# Side-chain substitutions at a nanobody interface with DndE

The surface that the nanobody covered on the Halomonas DNA sulfur modification protein DndE was largely helical and rich in lysine and arginine. It also took in a neighbouring loop and the C-terminal end of the chain. All structures and binding outcomes described here were predicted computationally, and none was measured.

Target sequence: MLTDRKFSLTKKTEDRLKRAKQASGQSINQLANENFFLSLEKNFKVRLENLERPTMGTIKLDKSTWLGECQVVVEVALKNLYPSASPDEAAILWALHVESGI

Starting nanobody: QVKLEESGGGLVQAGGSLRLSCAASGSVSSIYEMGWFRQAPGKEREFVADITIRYGYPYYADSVKGRFTIYRDNYKNTVYLQMNSLKPEDTAVYYCNAKTYDNPDPYWGQGTQVTVSS

Folding the sequences together gives this model.
């Protein structure tokens, strides 16, 4: 399950999505959701045992704000892919999935 | 498998410019990000710049912003690093890397030496 604390994208992804927002007019959480689902379509996976914490961005939102109506689907997907991940690790994994889609 | 081949390194005076190239071959359709790291003698490898393959969004380490430009050739699976205003502290072996959907570990080139003399 994702953390109940506010969390962020990686710094790199945040900077990239701010540029994508300017071009498309979509919100940053809308863009994040689209790229997360693209990562699933592409079968992107992270090696959890070697998980290194990246530099995180400054936009911190709770999971209901990030995910909206996608929250249950995203949390189920992360649990299926990473059954042993802690809530904080799941937030990092989510950010890396979003990053792979851009 | 993906194979990466770097070129364009060499010796240049401070203030000069070089352009590095990295050509990807093999199963290139799985690459989603390509970039450059560098390693100076006795130091850890550090991030320099990368670029996404789908939309071409670059990202730079703070130490190179405004001096280095990363870009790609969409048709040749080649990424370039234009290095301007070079400083002696930019001296390092520069490694190309590629991240793919097929392998959680990135692929690495063999490196190209960049030497900036004062």
């Amino acid at each position: 399950m994702l953390t109940d604390r506010k969390f962020s994208l990686t710094k790199k992804t945040e900077d990239r999505l701010k540029r994508a927002k300017q071009a498309s007019g979509q919100s940053i959480n809308q863009l994040a959701n689209e790229n997360f689902f693209l990562s699933l379509e592409k079968n992107f996976k992270v090696r959890l045992e070697n998980l290194e914490r990246p530099t995180m961005g400054t936009i911190k939102l709770d999971k209901s704000t990030w995910l909206g109506e996608c929250q249950v689907v995203v949390e189920v997907a992360l649990k299926n892919l990473y059954p042993s991940a802690s809530p904080d690790e799941a937030a990092i994994l989510w950010a890396l999935h979003v990053e792979s889609g851009i | 498998q993906v194979k990466l081949e770097e070129s364009g390194g060499g010796l240049v005076q401070a203030g000069g410019s070089l352009r590095l190239s990295c050509a990807a071959s093999g199963s290139v359709s799985s690459i989603y990000e390509m970039g450059w790291f560098r390693q100076a003698p006795g130091k850890e490898r550090e991030f320099v710049a990368d670029i996404t393959i789908r939309y071409g969004y670059p990202y730079y380490a703070d130490s190179v912003k405004g001096r280095f430009t990363i870009y790609r050739d969409n048709y040749k699976n080649t990424v370039y690093l234009q290095m301007n205003s070079l400083k002696p502290e930019d001296t390092a072996v520069y490694y190309c890397n590629a991240k793919t959907y097929d392998n959680p570990d990135p692929y690495w080139g063999q490196g190209t030496q960049v030497t900036v003399s004062s």

Residues are numbered sequentially along each chain, without an antibody numbering scheme. At the outset, the binder's CDR1 and CDR2 faced target K12 and R16, CDR2 also met the target's terminal I102, and CDR3 lay against target K42, F44 and R47. Each candidate carried one substitution in the incumbent, the best design up to that point.

## 1. Y59→R

Arginine replaced binder Y59, a CDR2 residue that rested against target K12. Versus the incumbent, Y59→R was predicted to bind far worse and was discarded. R59 still touched K12, but brought a positive charge close to it and to target R16, while binder Y57 lost its backbone hydrogen bond to R16. Electrostatic repulsion was the likely cause.

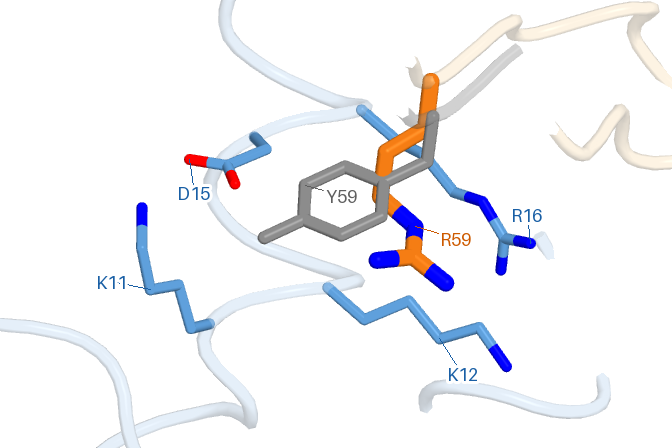
Y59→R beside target K11, K12, D15 and R16, with the old side chain gray, the new one orange and target residues blue. Each close-up shows one of several predicted models, with close polar atoms joined by dashes; only those that persist from model to model count as bonds in the text.

## 2. I51→W

Binder I51 in CDR2, which only grazed target R16, became tryptophan. This variant was a weaker binder in the predictions and was set aside. W51 remained marginal to the interface. Neighbouring residues gained hydrogen bonds while binder Y57 lost contact with target I102, a mixed picture that did not clearly explain the result.

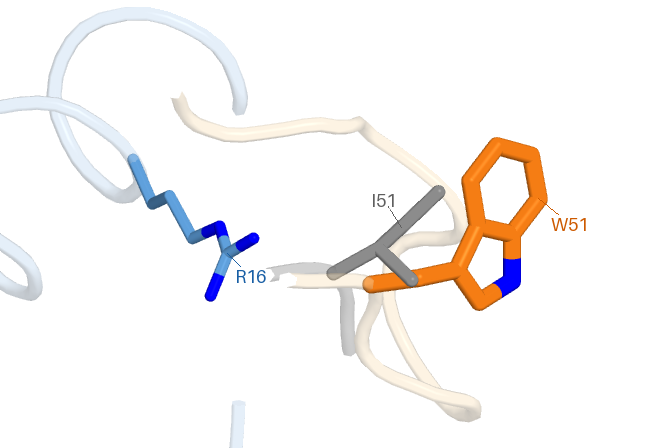
I51→W with target R16.

## 3. P58→A

Alanine replaced CDR2 residue P58, whose backbone formed a hydrogen bond with target R19. The substitution produced essentially unaltered predicted binding, and proline stayed. A58 kept the bond, as a main-chain interaction would allow, and the loss of contact between binder R54 and target L38 appeared to cost little.

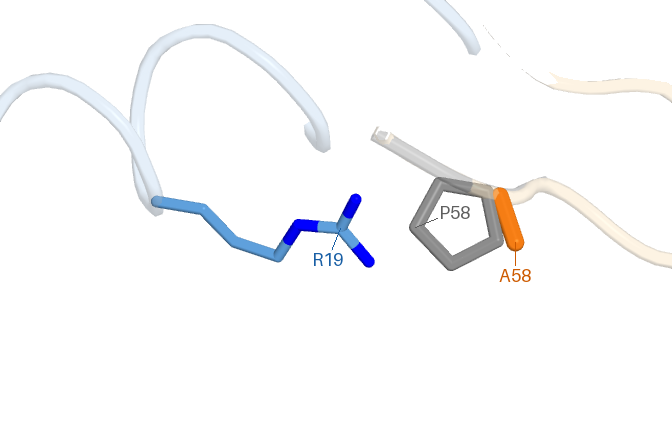
P58→A with target R19.

## 4. Y59→N

Binder Y59, lying against target K12, was changed to asparagine. The candidate was predicted to bind worse than the incumbent and was dropped. N59 scarcely reached target K12 or R16, and binder Y57 lost contact with target I102. The short amide probably could not replace an aromatic ring laid along the lysine.

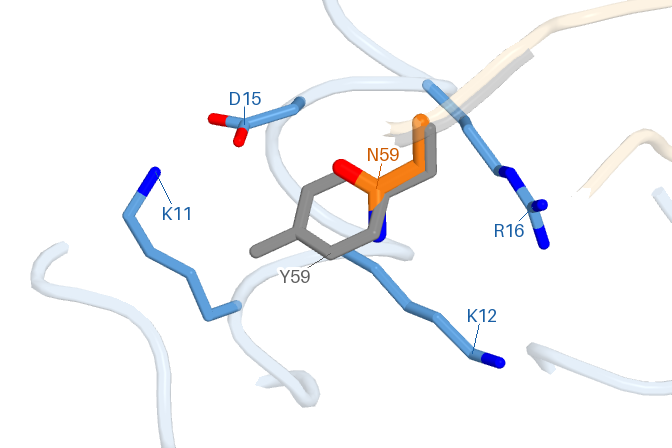
Y59→N with target K11, K12, D15 and R16.

## 5. T52→S

Serine replaced CDR2 residue T52, which touched target R16 and I102 and hydrogen-bonded to the I102 backbone. The variant was computed to be a stronger binder and became the incumbent. S52 kept the hydrogen bond but gave up both packing contacts. Removing a methyl group may have eased crowding, although the contacts alone did not explain the gain.

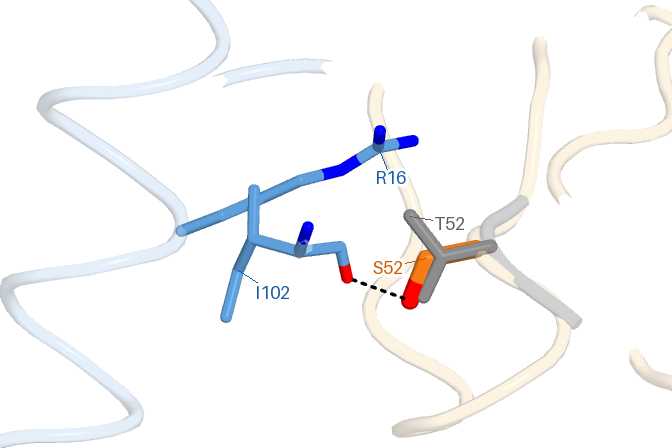
T52→S with target R16 and I102.

## 6. Y55→L

Binder Y55 in CDR2, which leaned on target I102, became leucine. This produced tighter predicted binding and was carried forward. L55 preserved the contact and added a hydrogen bond between its backbone and that of I102. Binder S52 now packed against I102, and binder R54 bonded to target N35 and the G101 backbone. The smaller side chain plausibly let the loop settle around the target's C-terminus.

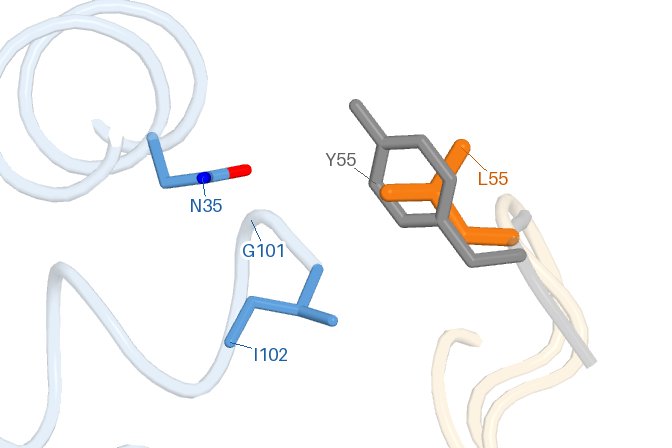
Y55→L with target N35, G101 and I102.

## 7. S30→R

Arginine replaced S30, a CDR1 residue with no persistent target contact. Versus the incumbent, S30→R was predicted to bind better, and it was retained. R30 reached the backbone of target K42 with a hydrogen bond. This apparently outweighed both the proximity of two positive charges and the loss of binder Y101's bond to the target S100 backbone.

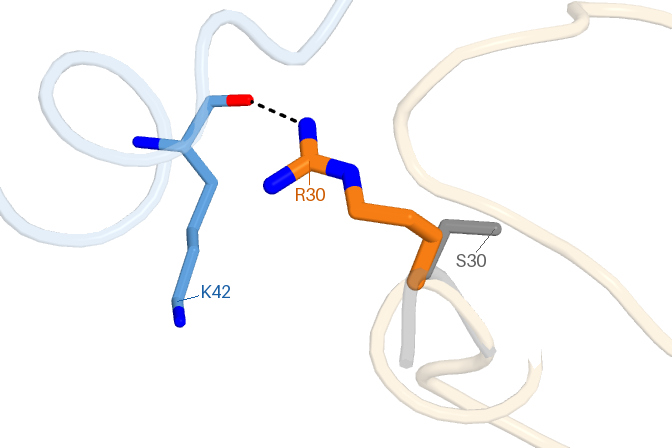
S30→R with target K42.

## 8. R54→K

Binder R54 in CDR2 became lysine. The arginine had touched target L38 and hydrogen-bonded to target N35 and the G101 backbone. The variant was a weaker binder as modelled and was rejected. K54 kept the G101 bond and touched target I102, but lost N35 and L38, while binder L55 and Y57 both lost their hold on I102. A single amine probably could not bridge the sites that the broad guanidinium group had spanned.

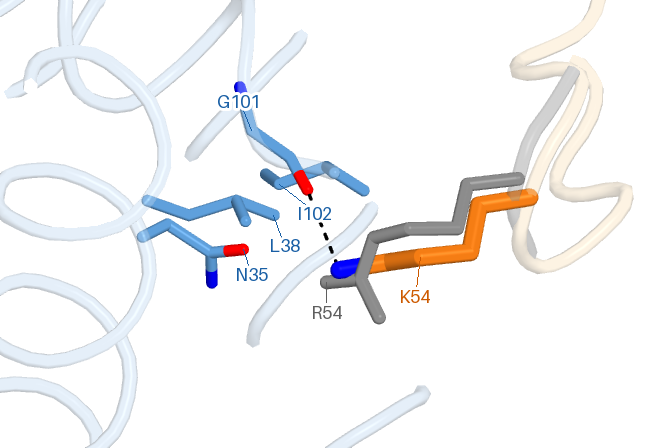
R54→K with target N35, L38, G101 and I102.

## 9. Y57→E

Glutamate replaced CDR2 residue Y57, which lay across target R16, R19, A20 and I102 and bonded to R16 through its backbone. The result was much weaker predicted binding, and tyrosine stayed. E57 kept the R16 contacts and formed a salt bridge with R19, but no longer touched A20 or I102, and binder L55 lost its backbone bond. The ion pair may not have repaid the cost of placing a carboxylate in a partly nonpolar site.

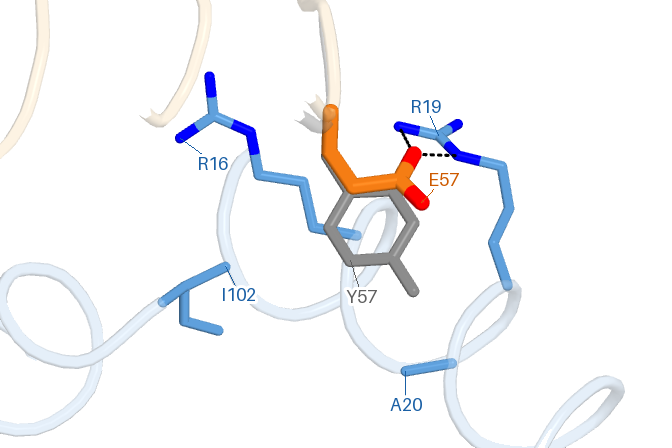
Y57→E with target R16, R19, A20 and I102.

## 10. Y57→N

The same binder tyrosine, spanning target R16, R19, A20 and I102, became asparagine. This candidate was predicted to bind about as well as the incumbent, which remained in place. N57 kept the R16 contacts and hydrogen-bonded to the I102 backbone, perhaps offsetting reduced packing and the lost backbone bonds of binder L55 and P58. The ring thus seemed replaceable, pointing to charge as glutamate's liability.

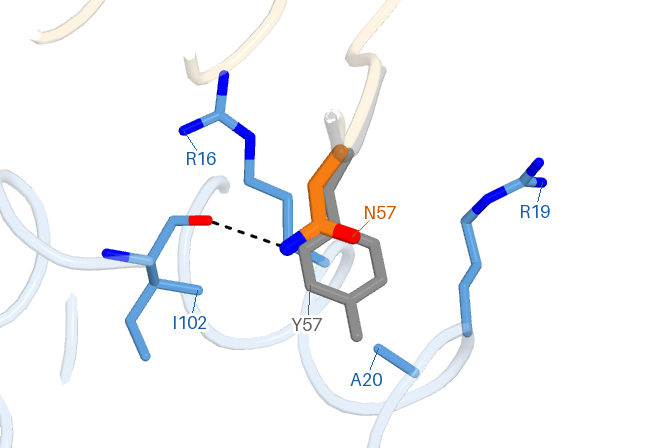
Y57→N with target R16, R19, A20 and I102.

## 11. P104→G

Glycine replaced CDR3 residue P104, which sat against target R47. The variant was computed to be a similarly effective binder and was not adopted. G104 lost that contact and only brushed target K45, suggesting that the proline's packing contributed little.

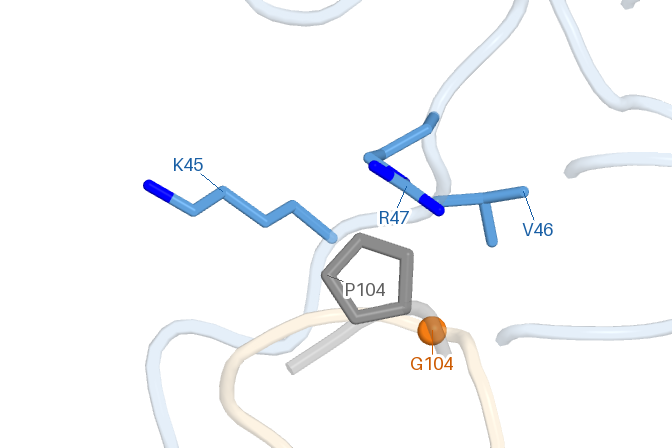
P104→G with target K45, V46 and R47.

## 12. L55→Y

Binder L55, which held target I102 through packing and a backbone hydrogen bond, was returned to tyrosine. The reversion produced weaker predicted binding, so leucine stayed. Y55 still touched I102 but lost the bond, and binder S52, R54 and P58 each lost an interaction. This supported the inference that the larger ring disturbed the seating of CDR2.

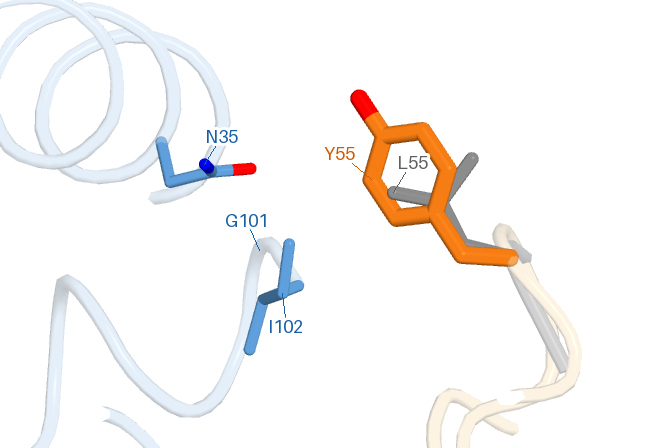
L55→Y with target N35, G101 and I102.

## 13. E33→F

Phenylalanine replaced CDR1 residue E33, which formed salt bridges with target K12 and R16 while lying near target E99. Versus the incumbent, E33→F was predicted to bind far worse and was discarded. F33 packed against all three residues, and binder L55 lost its backbone bond. Nonpolar contact was apparently a poor exchange for charge pairing.

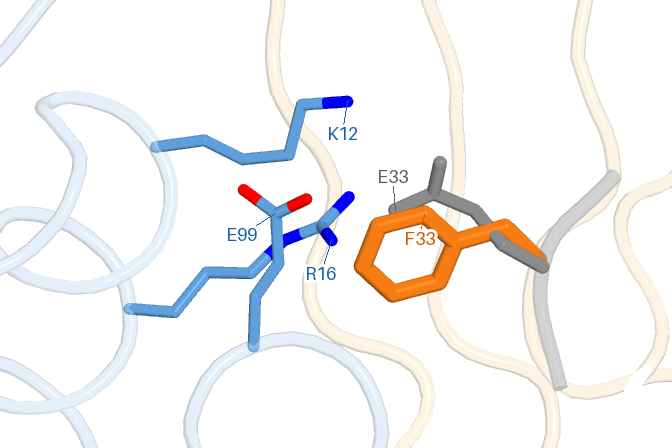
E33→F with target K12, R16 and E99.

## 14. R30→W

Binder R30, hydrogen-bonded to the backbone of target K42, became tryptophan. The variant was a much weaker binder in the predictions, and arginine was kept. W30 made only glancing contact with K42, although binder Y101 regained its bond to target S100. Losing the K42 bond probably contributed, but the contacts did not fully explain so large a decline.

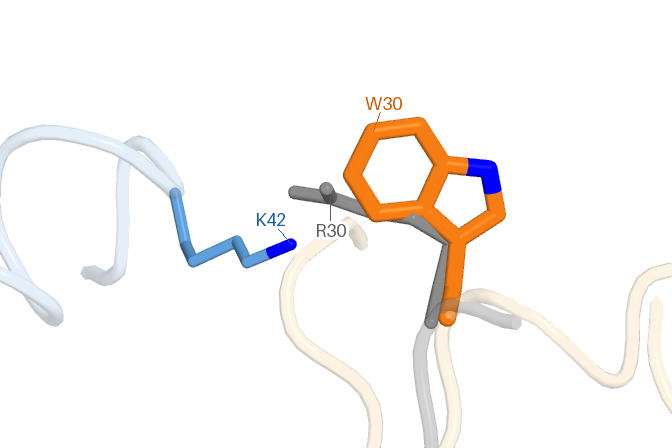
R30→W with target K42.

## 15. Y101→T

Threonine replaced CDR3 residue Y101, which packed against target K42, F44 and S100. This produced far weaker computed binding and was not carried forward. T101 still touched K42 and F44 and added a bond to the K42 backbone, but lost S100. The small side chain presumably left much of the ring's footprint uncovered.

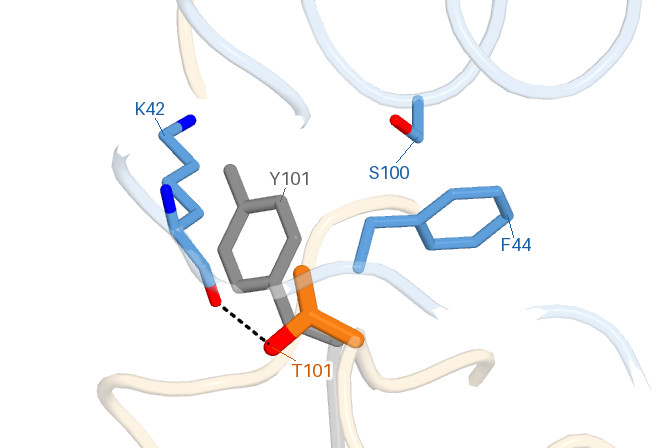
Y101→T with target K42, F44 and S100.

## 16. E33→Q

Binder E33, the salt-bridge partner of target K12 and R16, became glutamine. The candidate was predicted to bind worse than the incumbent and was rejected. Q33 hydrogen-bonded to both residues and removed the like-charge pairing with target E99. Since glutamine nearly matches glutamate in shape, the decline suggested that the negative charge itself mattered.

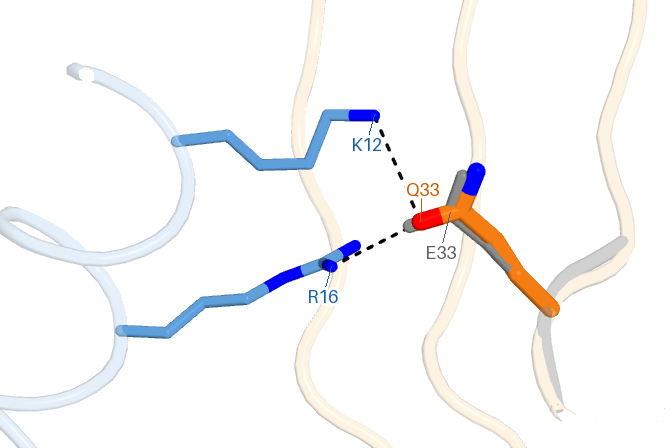
E33→Q with target K12 and R16.

## 17. I51→T

Threonine replaced binder I51, which lay at the edge of contact with target R16. As modelled, the variant was about as effective a binder, and the incumbent stood. T51 was equally peripheral. The position appeared to tolerate another compact, branched residue more readily than bulky tryptophan.

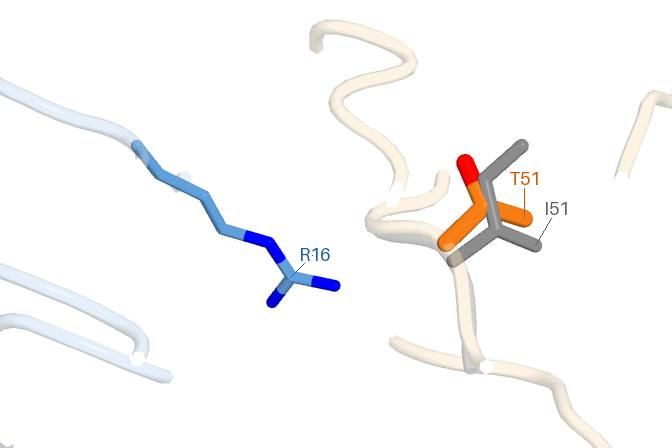
I51→T with target R16.

## What the predictions favored

The best design combined T52→S, Y55→L and S30→R. It was predicted to bind far better than the starting nanobody, and its interface was modelled with confidence.

Final nanobody: QVKLEESGGGLVQAGGSLRLSCAASGSVSRIYEMGWFRQAPGKEREFVADISIRLGYPYYADSVKGRFTIYRDNYKNTVYLQMNSLKPEDTAVYYCNAKTYDNPDPYWGQGTQVTVSS

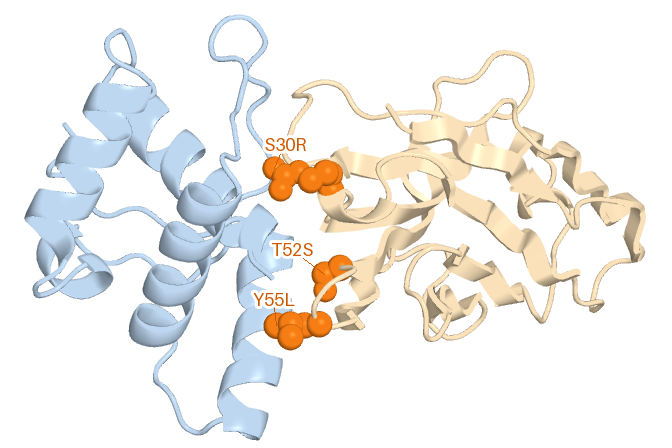
The final complex, with the target pale blue, the binder pale orange and the side chains changed by S30→R, T52→S and Y55→L as orange spheres.

Opposite target K12 and R16, the predictions favored negative charge at binder position 33 and aromatic packing at 59. Binder D50 also paired with this basic patch, but was never varied. Around the target's C-terminus, they favored a small hydroxyl residue at binder position 52, leucine at 55 and arginine at 54. Near target K42 and F44, they favored an arginine at binder position 30, long enough to reach the target backbone, and a tyrosine ring at 101.

Binder positions 51, 58 and 104 tolerated smaller residues without benefit, and 57 accepted a neutral amide. The predictions argued against positive charge or a short amide at 59, an acid at 57, neutralizing 33, lysine at 54, a small residue at 101, and bulky aromatics at 30, 51 or 55.